The target is the YcgL domain-containing protein ENI98_03770 from a Gammaproteobacteria bacterium.

Target sequence: MMKIFNCSVYKSTRKMDTYLFVPLNTELENLPSALLETLGKLEHVMDLTLSEEKKLARNNSRKVIQSLKTEGYYLQLPALSQPIVP

Starting nanobody, numbered sequentially rather than by an antibody scheme: QVQLVESGGGSVQAGGSLRLSCAASGSLDSMNILGWFRQAPGKEREGVAALIRSLNATYYANSVKGRFTVSLDNAKNTVYLQMNSLKPEDTALYYCAADRSTNLALIVRAELAYWGQGTQVTVSA

Predicted complex (target, then binder):
Amino acid sequence: MMKIFNCSVYKSTRKMDTYLFVPLNTELENLPSALLETLGKLEHVMDLTLSEEKKLARNNSRKVIQSLKTEGYYLQLPALSQPIVP
Amino acid sequence: QVQLVESGGGSVQAGGSLRLSCAASGSLDSMNILGWFRQAPGKEREGVAALIRSLNATYYANSVKGRFTVSLDNAKNTVYLQMNSLKPEDTALYYCAADRSTNLALIVRAELAYWGQGTQVTVSA
Repeated sequence: MMKIFNCSVYKSTRKMDTYLFVPLNTELENLPSALLETLGKLEHVMDLTLSEEKKLARNNSRKVIQSLKTEGYYLQLPALSQPIVP
Repeated sequence: QVQLVESGGGSVQAGGSLRLSCAASGSLDSMNILGWFRQAPGKEREGVAALIRSLNATYYANSVKGRFTVSLDNAKNTVYLQMNSLKPEDTALYYCAADRSTNLALIVRAELAYWGQGTQVTVSA
């Protein structure tokens, strides 16, 4: 059985390569104010339909969907989320 | 390396259906983004529909939601675009494209690494 979750993806204008996922039709002003201040102005990128279908073993959609359900958002940081280097 | 070849384009009256196929000559196993793009004369290329395998997610442009369905047949190494309830506004050259990256902006920017040569879809009133 396929469970789906519709979400919107926003790009942070203040933090490089940082994307915010929220449930479809989320009022962004209801997100934690510290999060909004950190991300700055948000620009809508796309809407996505996520699926918990298990036949795609290499995907992390469950992690994203769980965060959307429990926290009301999922923050995707840049691939270079390692400690700052020289 | 992957080579992509589109087929299934043609002429159809408004309200009709077409199914586009994108056959890959190499394995699609390493590809994360598999999608369809289109370009009408005098317009910029735009994303139509894409599979994002790392997220088990599907993208559709607002203008095609509910009418188009993107899918992948791994056994045939082929990406499909089922287009229903076609409108004259859907007239365009349709491209299949693929990329290994998890960078979703590539879909919006139409900047994927591998592209087919396109198949024409013409929808008459």

Nothing here is measured in a lab: structures and outcomes alike are computed by a prediction model.

Per the model, A57Q probably impairs recognition of the target severely. In the starting design, which is the first incumbent, Ala57 of CDR2 rests against the target's Leu48 and Leu50. With glutamine there, the model cannot place the binder reliably. A long polar side chain may fit poorly where a methyl group meets two leucines.

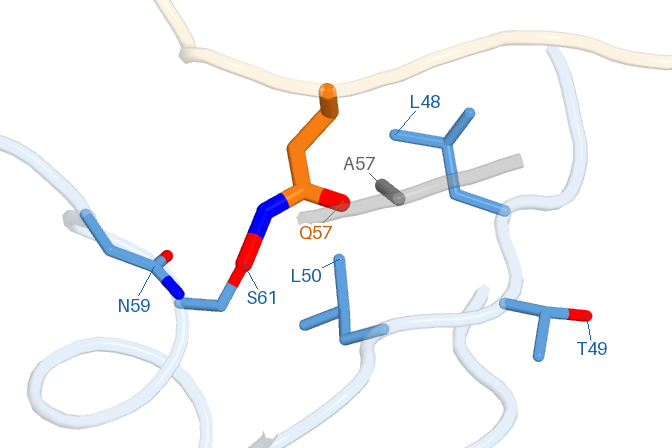
A57Q beside the target's Leu48, Thr49 and Leu50, with the old side chain in gray, the new one in orange and target residues in blue. In every panel, a dashed line is a polar contact in that particular model; the text counts only contacts that most of the models share.

The A57I variant, set against the incumbent, is predicted to be a much weaker binder. Isoleucine is hydrophobic, like the target's Leu48 and Leu50, yet again no dependable complex emerges. Since polar and nonpolar replacements both fare badly, the likely constraint is room. Ala57 stays.

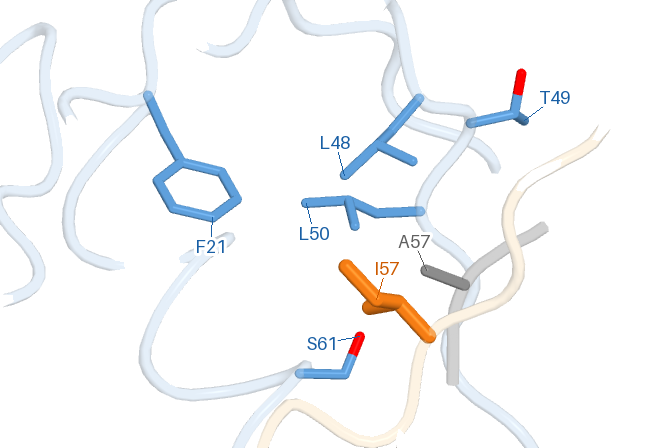
A57I with the target's Phe21, Leu48 and Leu50.

Were the binder to take on T58Q, the expected result would be essentially no change in binding. Thr58 in CDR2 forms a backbone-to-backbone hydrogen bond with the target's strand residue Thr49, and Gln58 keeps it. A main-chain bond can survive a change of side chain, which probably explains the tolerance. The incumbent stands.

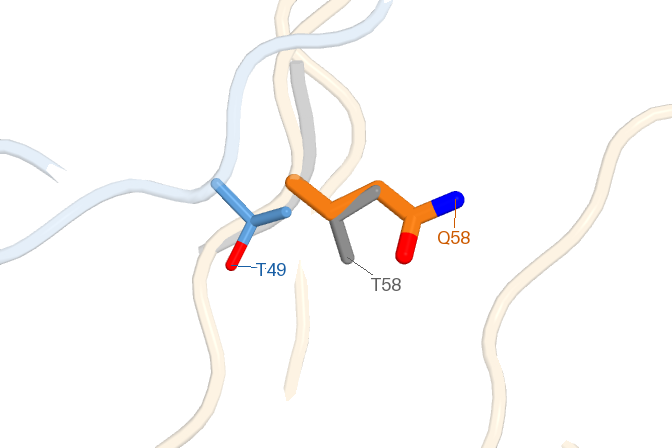
T58Q with the target's Thr49.

Our model suggests that L104S has little effect on recognition of the target. Leu104 in CDR3 leans on the target's Met46, which the small, polar serine only grazes. Among other shifts, the binder's Tyr59 picks up the target's Leu48 and its Ala105 picks up Tyr19. Either these compensate or the leucine contact contributes little. The mutation is not kept.

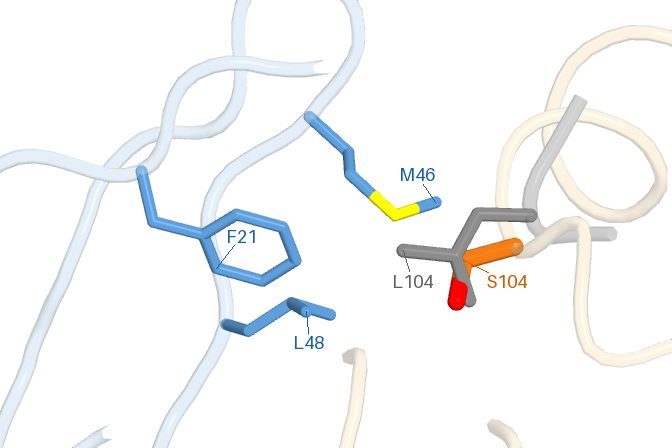
L104S with the target's Phe21, Met46 and Leu48.

Where S54G is made, this binder's predicted affinity is roughly preserved. Ser54 in CDR2 shares a backbone hydrogen bond with the target's Asn60, whereas glycine merely brushes Arg58, Asn60 and Ser61. New hydrogen bonds, from the binder's Asn32 to the target's Arg58 and from the binder's Thr102 backbone to the target's Gln76, may offset the loss. Ser54 remains.

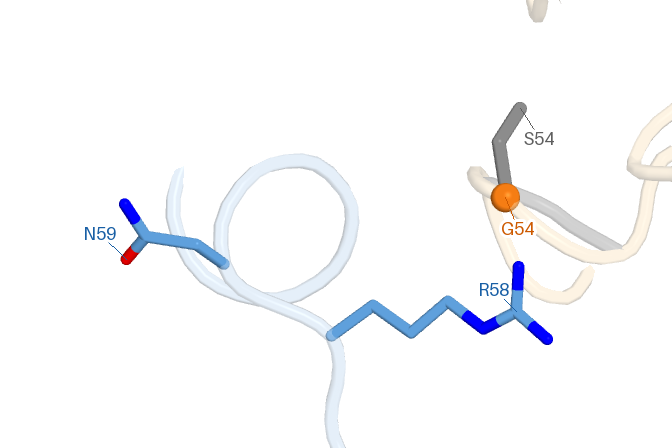
S54G with the target's Arg58 and Asn59.

The computed binding call for T102N is a gain. Thr102 in CDR3 has no lasting contact with the target, and asparagine comes just within reach of the target's Gln76. An amide is a reasonable neighbor for glutamine, but so faint a contact hardly explains the result, especially as the binder's Ile52 loses the target's Leu48. This candidate becomes the incumbent.

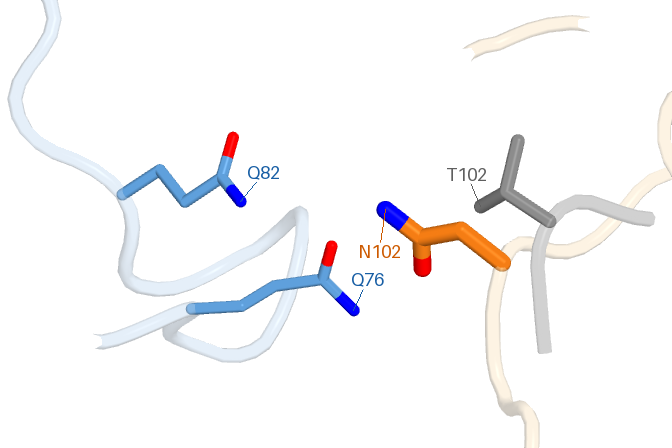
T102N with the target's Gln76 and Gln82.

Per the model, A57S probably impairs recognition of the target. Serine keeps the contact with the target's Leu50 but gives up Leu48, which the binder's Ile52 now touches again. The setback is milder than with glutamine or isoleucine, consistent with a tight site that tolerates a small side chain better but still disfavors a hydroxyl. Alanine is retained.

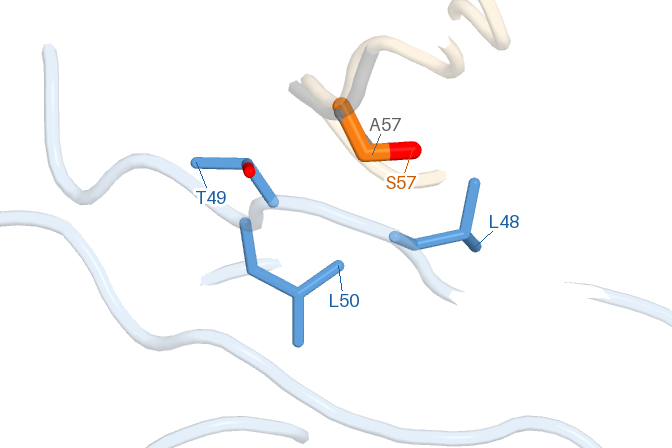
A57S with the target's Leu48, Thr49 and Leu50.

The R53V+A57N variant is predicted to bind far more weakly than the incumbent. Beforehand, Arg53 in CDR2 only skims the target's Asn59, while the binder's Ala57 sits against Leu48 and Leu50. Afterwards, the binder has no trustworthy placement. Asparagine at the cramped position 57 is the natural suspect, though valine's share cannot be separated. Both mutations are dropped.

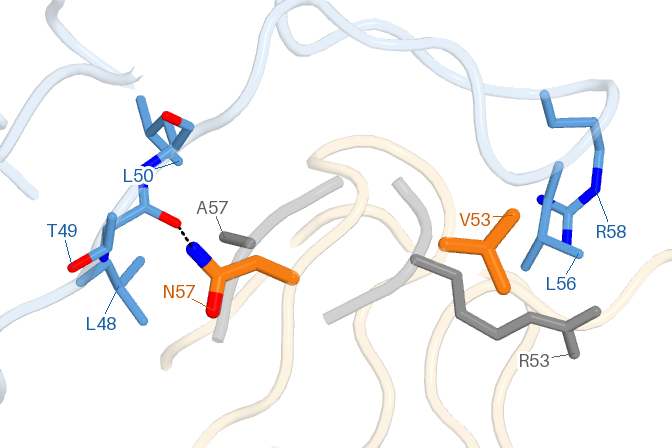
R53V+A57N with the target's Leu48, Leu50, Leu56 and Arg58.

Were the binder to take on N102G, the predicted result would be a loss of binding. Glycine gives up Asn102's light touch on the target's Gln76 and makes no stable contact in its place. It also allows the backbone more freedom, so a looser CDR3 may be part of the cost. The incumbent keeps Asn102.

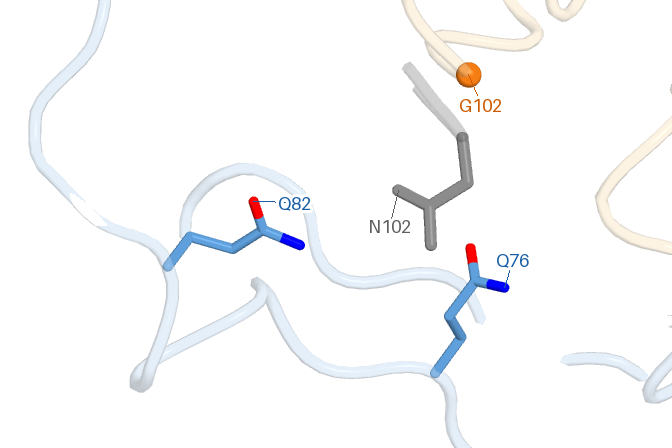
N102G with the target's Gln76 and Gln82.

Our model suggests that N56Y+R100Q hinders recognition of the target. Asn56 in CDR2 holds the target's Ser51 through both its main chain and its side chain. Tyrosine keeps the main-chain bond and the packing but loses the side-chain hydrogen bond. Position 100 in CDR3 stays clear of the target as either residue. The lost bond is a plausible cause, although an indirect effect of Gln100 is possible. Neither mutation is adopted.

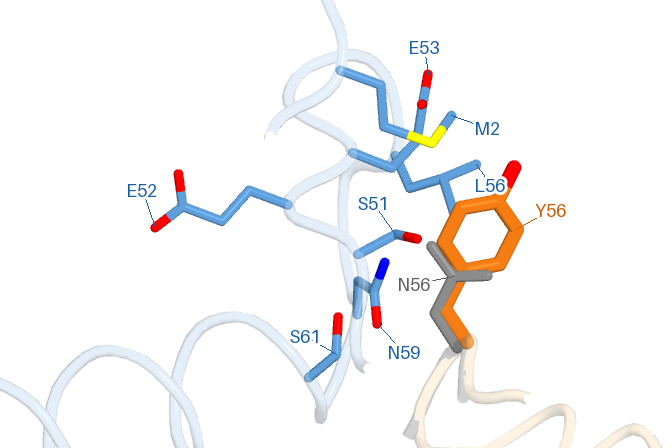
N56Y with the target's Ser51, Glu52, Glu53 and Asn59.

Where S30W+Y59G is introduced, the modelled affinity slips. Position 30 in CDR1 makes no sustained contact before or after. Tyr59 in CDR2 lies against the target's Met46, while glycine only glances off Met46, Asp47 and Leu48, and the binder's Leu104 loses Met46 too. Removing the ring probably undermines this hydrophobic cluster, though the tryptophan is not tested alone. The incumbent is unchanged.

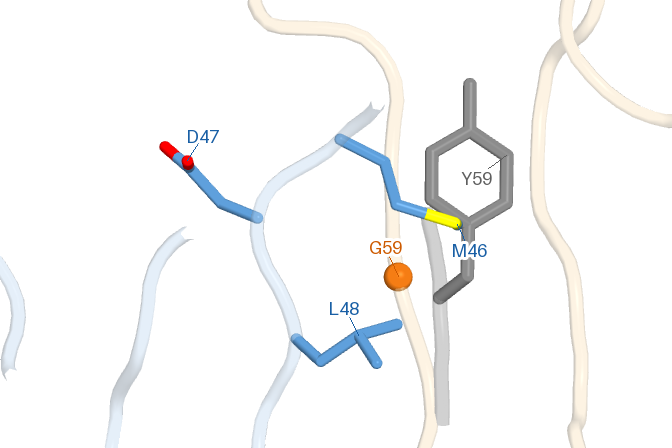
Y59G with the target's Met46, Asp47 and Leu48.

The predicted binding call for R53G is a loss. Arg53 has only a marginal contact with the target's Asn59, and glycine trades it for equally marginal ones with Leu56 and Arg58, while the binder's Ile52 regains the target's Leu48. These contacts do not account for the decline; glycine may make CDR2 too flexible. Arg53 stays.

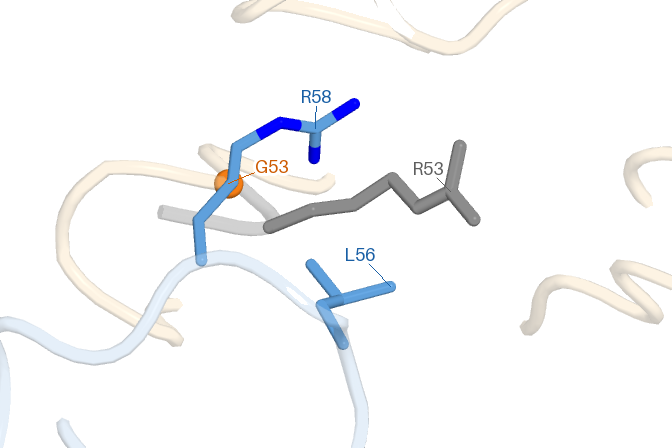
R53G with the target's Leu56 and Arg58.

Per the model, S54N+N102S probably weakens recognition of the target. Asn54 loses serine's backbone bond to the target's Asn60 and makes only glancing contacts around Arg58 to Asn60 and with Gln76. The binder's Ser102 leaves the target's Gln76 and brushes Tyr19. Glycine at 54 shed the same bond at no evident cost, so that loss alone is an unconvincing explanation. Either mutation could be responsible, and both are set aside.

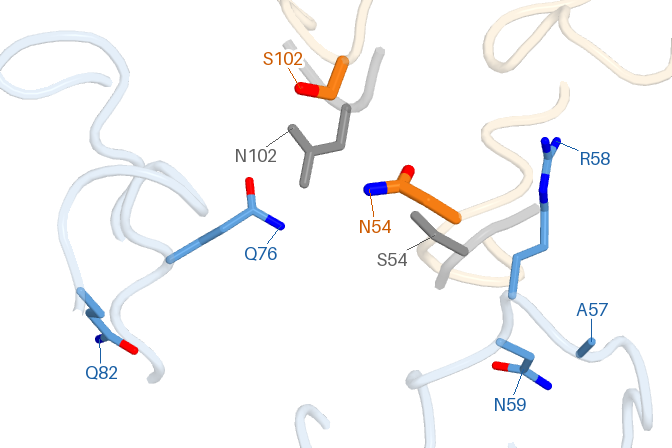
S54N+N102S with the target's Arg58, Asn59 and Gln76.

The N103Y+L104P variant, compared with the incumbent, is a stronger predicted binder. In CDR3, Asn103 hydrogen-bonds to the target's Tyr19; tyrosine instead lies against Asp17 and Tyr19 and bonds to the backbone of Ala79. Leu104 touches the target's Phe21 and Met46, whereas proline meets Val9, Tyr19 and Met46.

Elsewhere, the binder's Asn102 gains a hydrogen bond to the target's Gln76, Ile52 gains Leu48 and Val108 gains Met46, while the binder's Ala57 loses Leu50. A broad aromatic ring beside a loop-stiffening proline plausibly seats CDR3 better around the target's Tyr19. The pair enters the incumbent together, with the credit undivided.

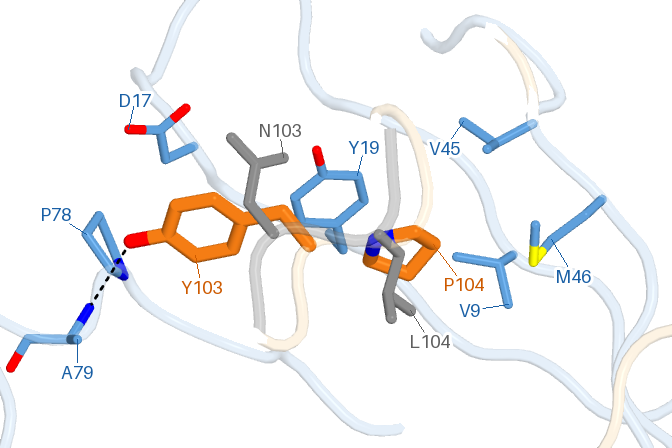
N103Y+L104P with the target's Val9, Asp17, Tyr19, Met46 and Ala79.

Were the binder to take on I52Y+L55Y, the computed result would be a large loss of binding. Both positions are in CDR2. Tyr52 keeps isoleucine's contact with the target's Leu48. Tyr55 keeps leucine's contact with Phe21 and adds Val64, Tyr74 and a hydrogen bond to Gln76. The extra contacts do not explain the drop, though two bulky rings may strain a close fit. Ile52 and Leu55 remain.

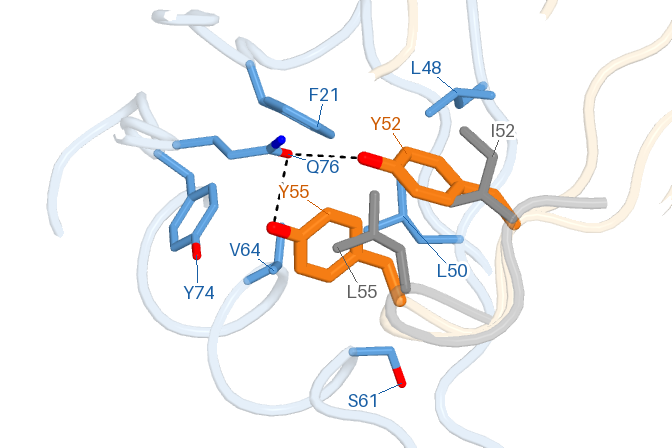
I52Y+L55Y with the target's Phe21, Leu48, Val64, Tyr74 and Gln76.

Our model suggests that P104I strongly hinders recognition of the target. Isoleucine still reaches the target's Val9 and Met46 but exchanges Tyr19 for Phe21, and the binder's Asn102 loses its bond to Gln76. Leucine and serine were about equivalent here in the starting design, so hydrophobic bulk seems not to be the point. Proline probably sets a loop shape that suits the neighboring Tyr103, and it is retained.

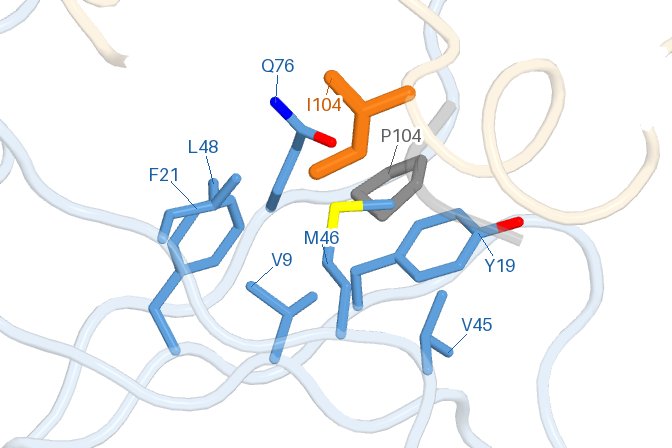
P104I with the target's Val9, Tyr19, Phe21 and Met46.

Where N56D is made, the expected affinity holds about level. Aspartate preserves the main-chain bond and packing with the target's Ser51, and its side chain bonds to that serine's hydroxyl rather than its backbone. Taken with the tyrosine candidate, this suggests that a compact hydrogen-bonding residue suits the position, charged or not. The incumbent keeps Asn56.

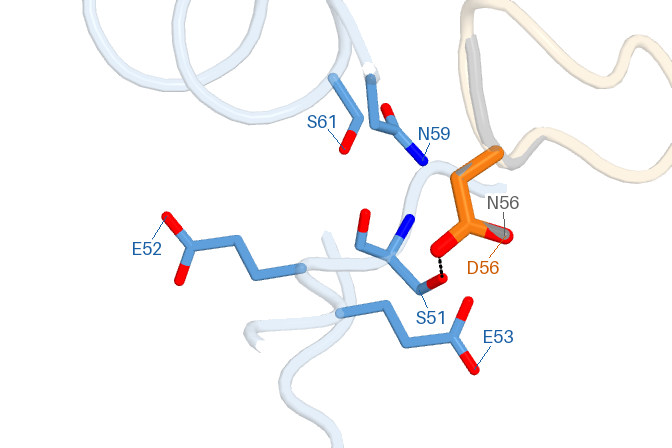
N56D with the target's Ser51, Glu52 and Glu53.

The modelled binding call for N102T+A105D is a gain. Position 102 returns to threonine and still bonds to the target's Gln76, now through its backbone. Ala105 in CDR3 touches only the target's Tyr19. Aspartate contacts Lys11, Tyr19 and Val45, forming a salt bridge with the lysine and a hydrogen bond with the tyrosine. The binder's Ala57 recovers the target's Leu50, while Pro104 loses Met46. The charge pairing is the likeliest source of the gain, though no candidate isolates it. Both mutations are carried forward.

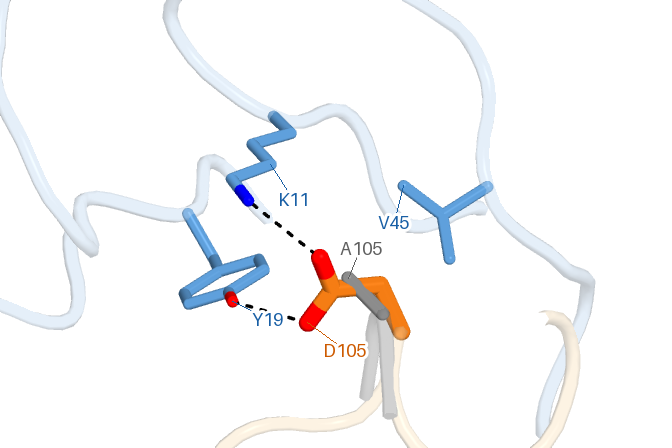
A105D with the target's Lys11, Tyr19 and Val45.

This incumbent is the best design overall, predicted to bind far better than the start and with a confidently modelled interface. Its net difference is N103Y+L104P+A105D.

Final sequence: QVQLVESGGGSVQAGGSLRLSCAASGSLDSMNILGWFRQAPGKEREGVAALIRSLNATYYANSVKGRFTVSLDNAKNTVYLQMNSLKPEDTALYYCAADRSTYPDLIVRAELAYWGQGTQVTVSA

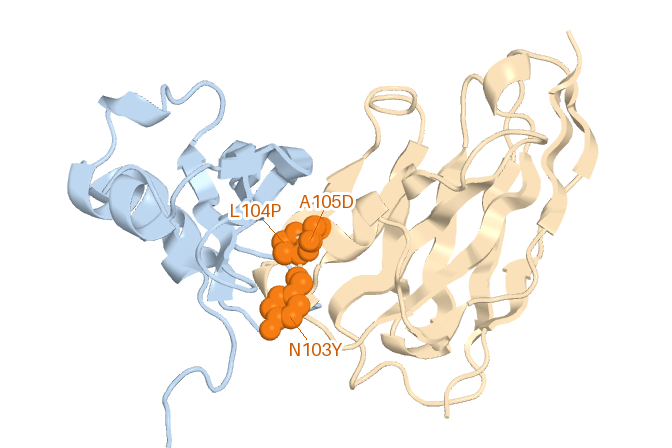
The final complex, with the target in pale blue, the binder in pale orange and the side chains that differ from the start as orange spheres.

The predictions favor a binder that keeps CDR2 snug against the target's strand. That means alanine at 57 against Leu48 and Leu50, and aliphatic Ile52 and Leu55 against the target's Leu48 and Phe21. Backbone bonds from binder positions 56 and 58 to the target's Ser51 and Thr49 hold this edge, with asparagine or aspartate accepted at 56 and threonine or glutamine at 58. The binder's Tyr59, Ile107 and Val108 cover the target's Met46, and CDR1 hydrogen-bonds to Arg58.

The predicted gains come from CDR3. Around the target's Tyr19, the model favors an aromatic ring at 103, proline at 104 and an acidic side chain at 105 that pairs with the target's Lys11. Position 102 can meet the target's Gln76 as asparagine or threonine, depending on its neighbors.

The predictions argue against anything larger or more polar than alanine at 57, glycine at 53 or 102, isoleucine in place of Pro104, and tyrosines at 52 and 55 together. Tyrosine at 56 and glycine at 59 are also suspect, though each appears only alongside another mutation.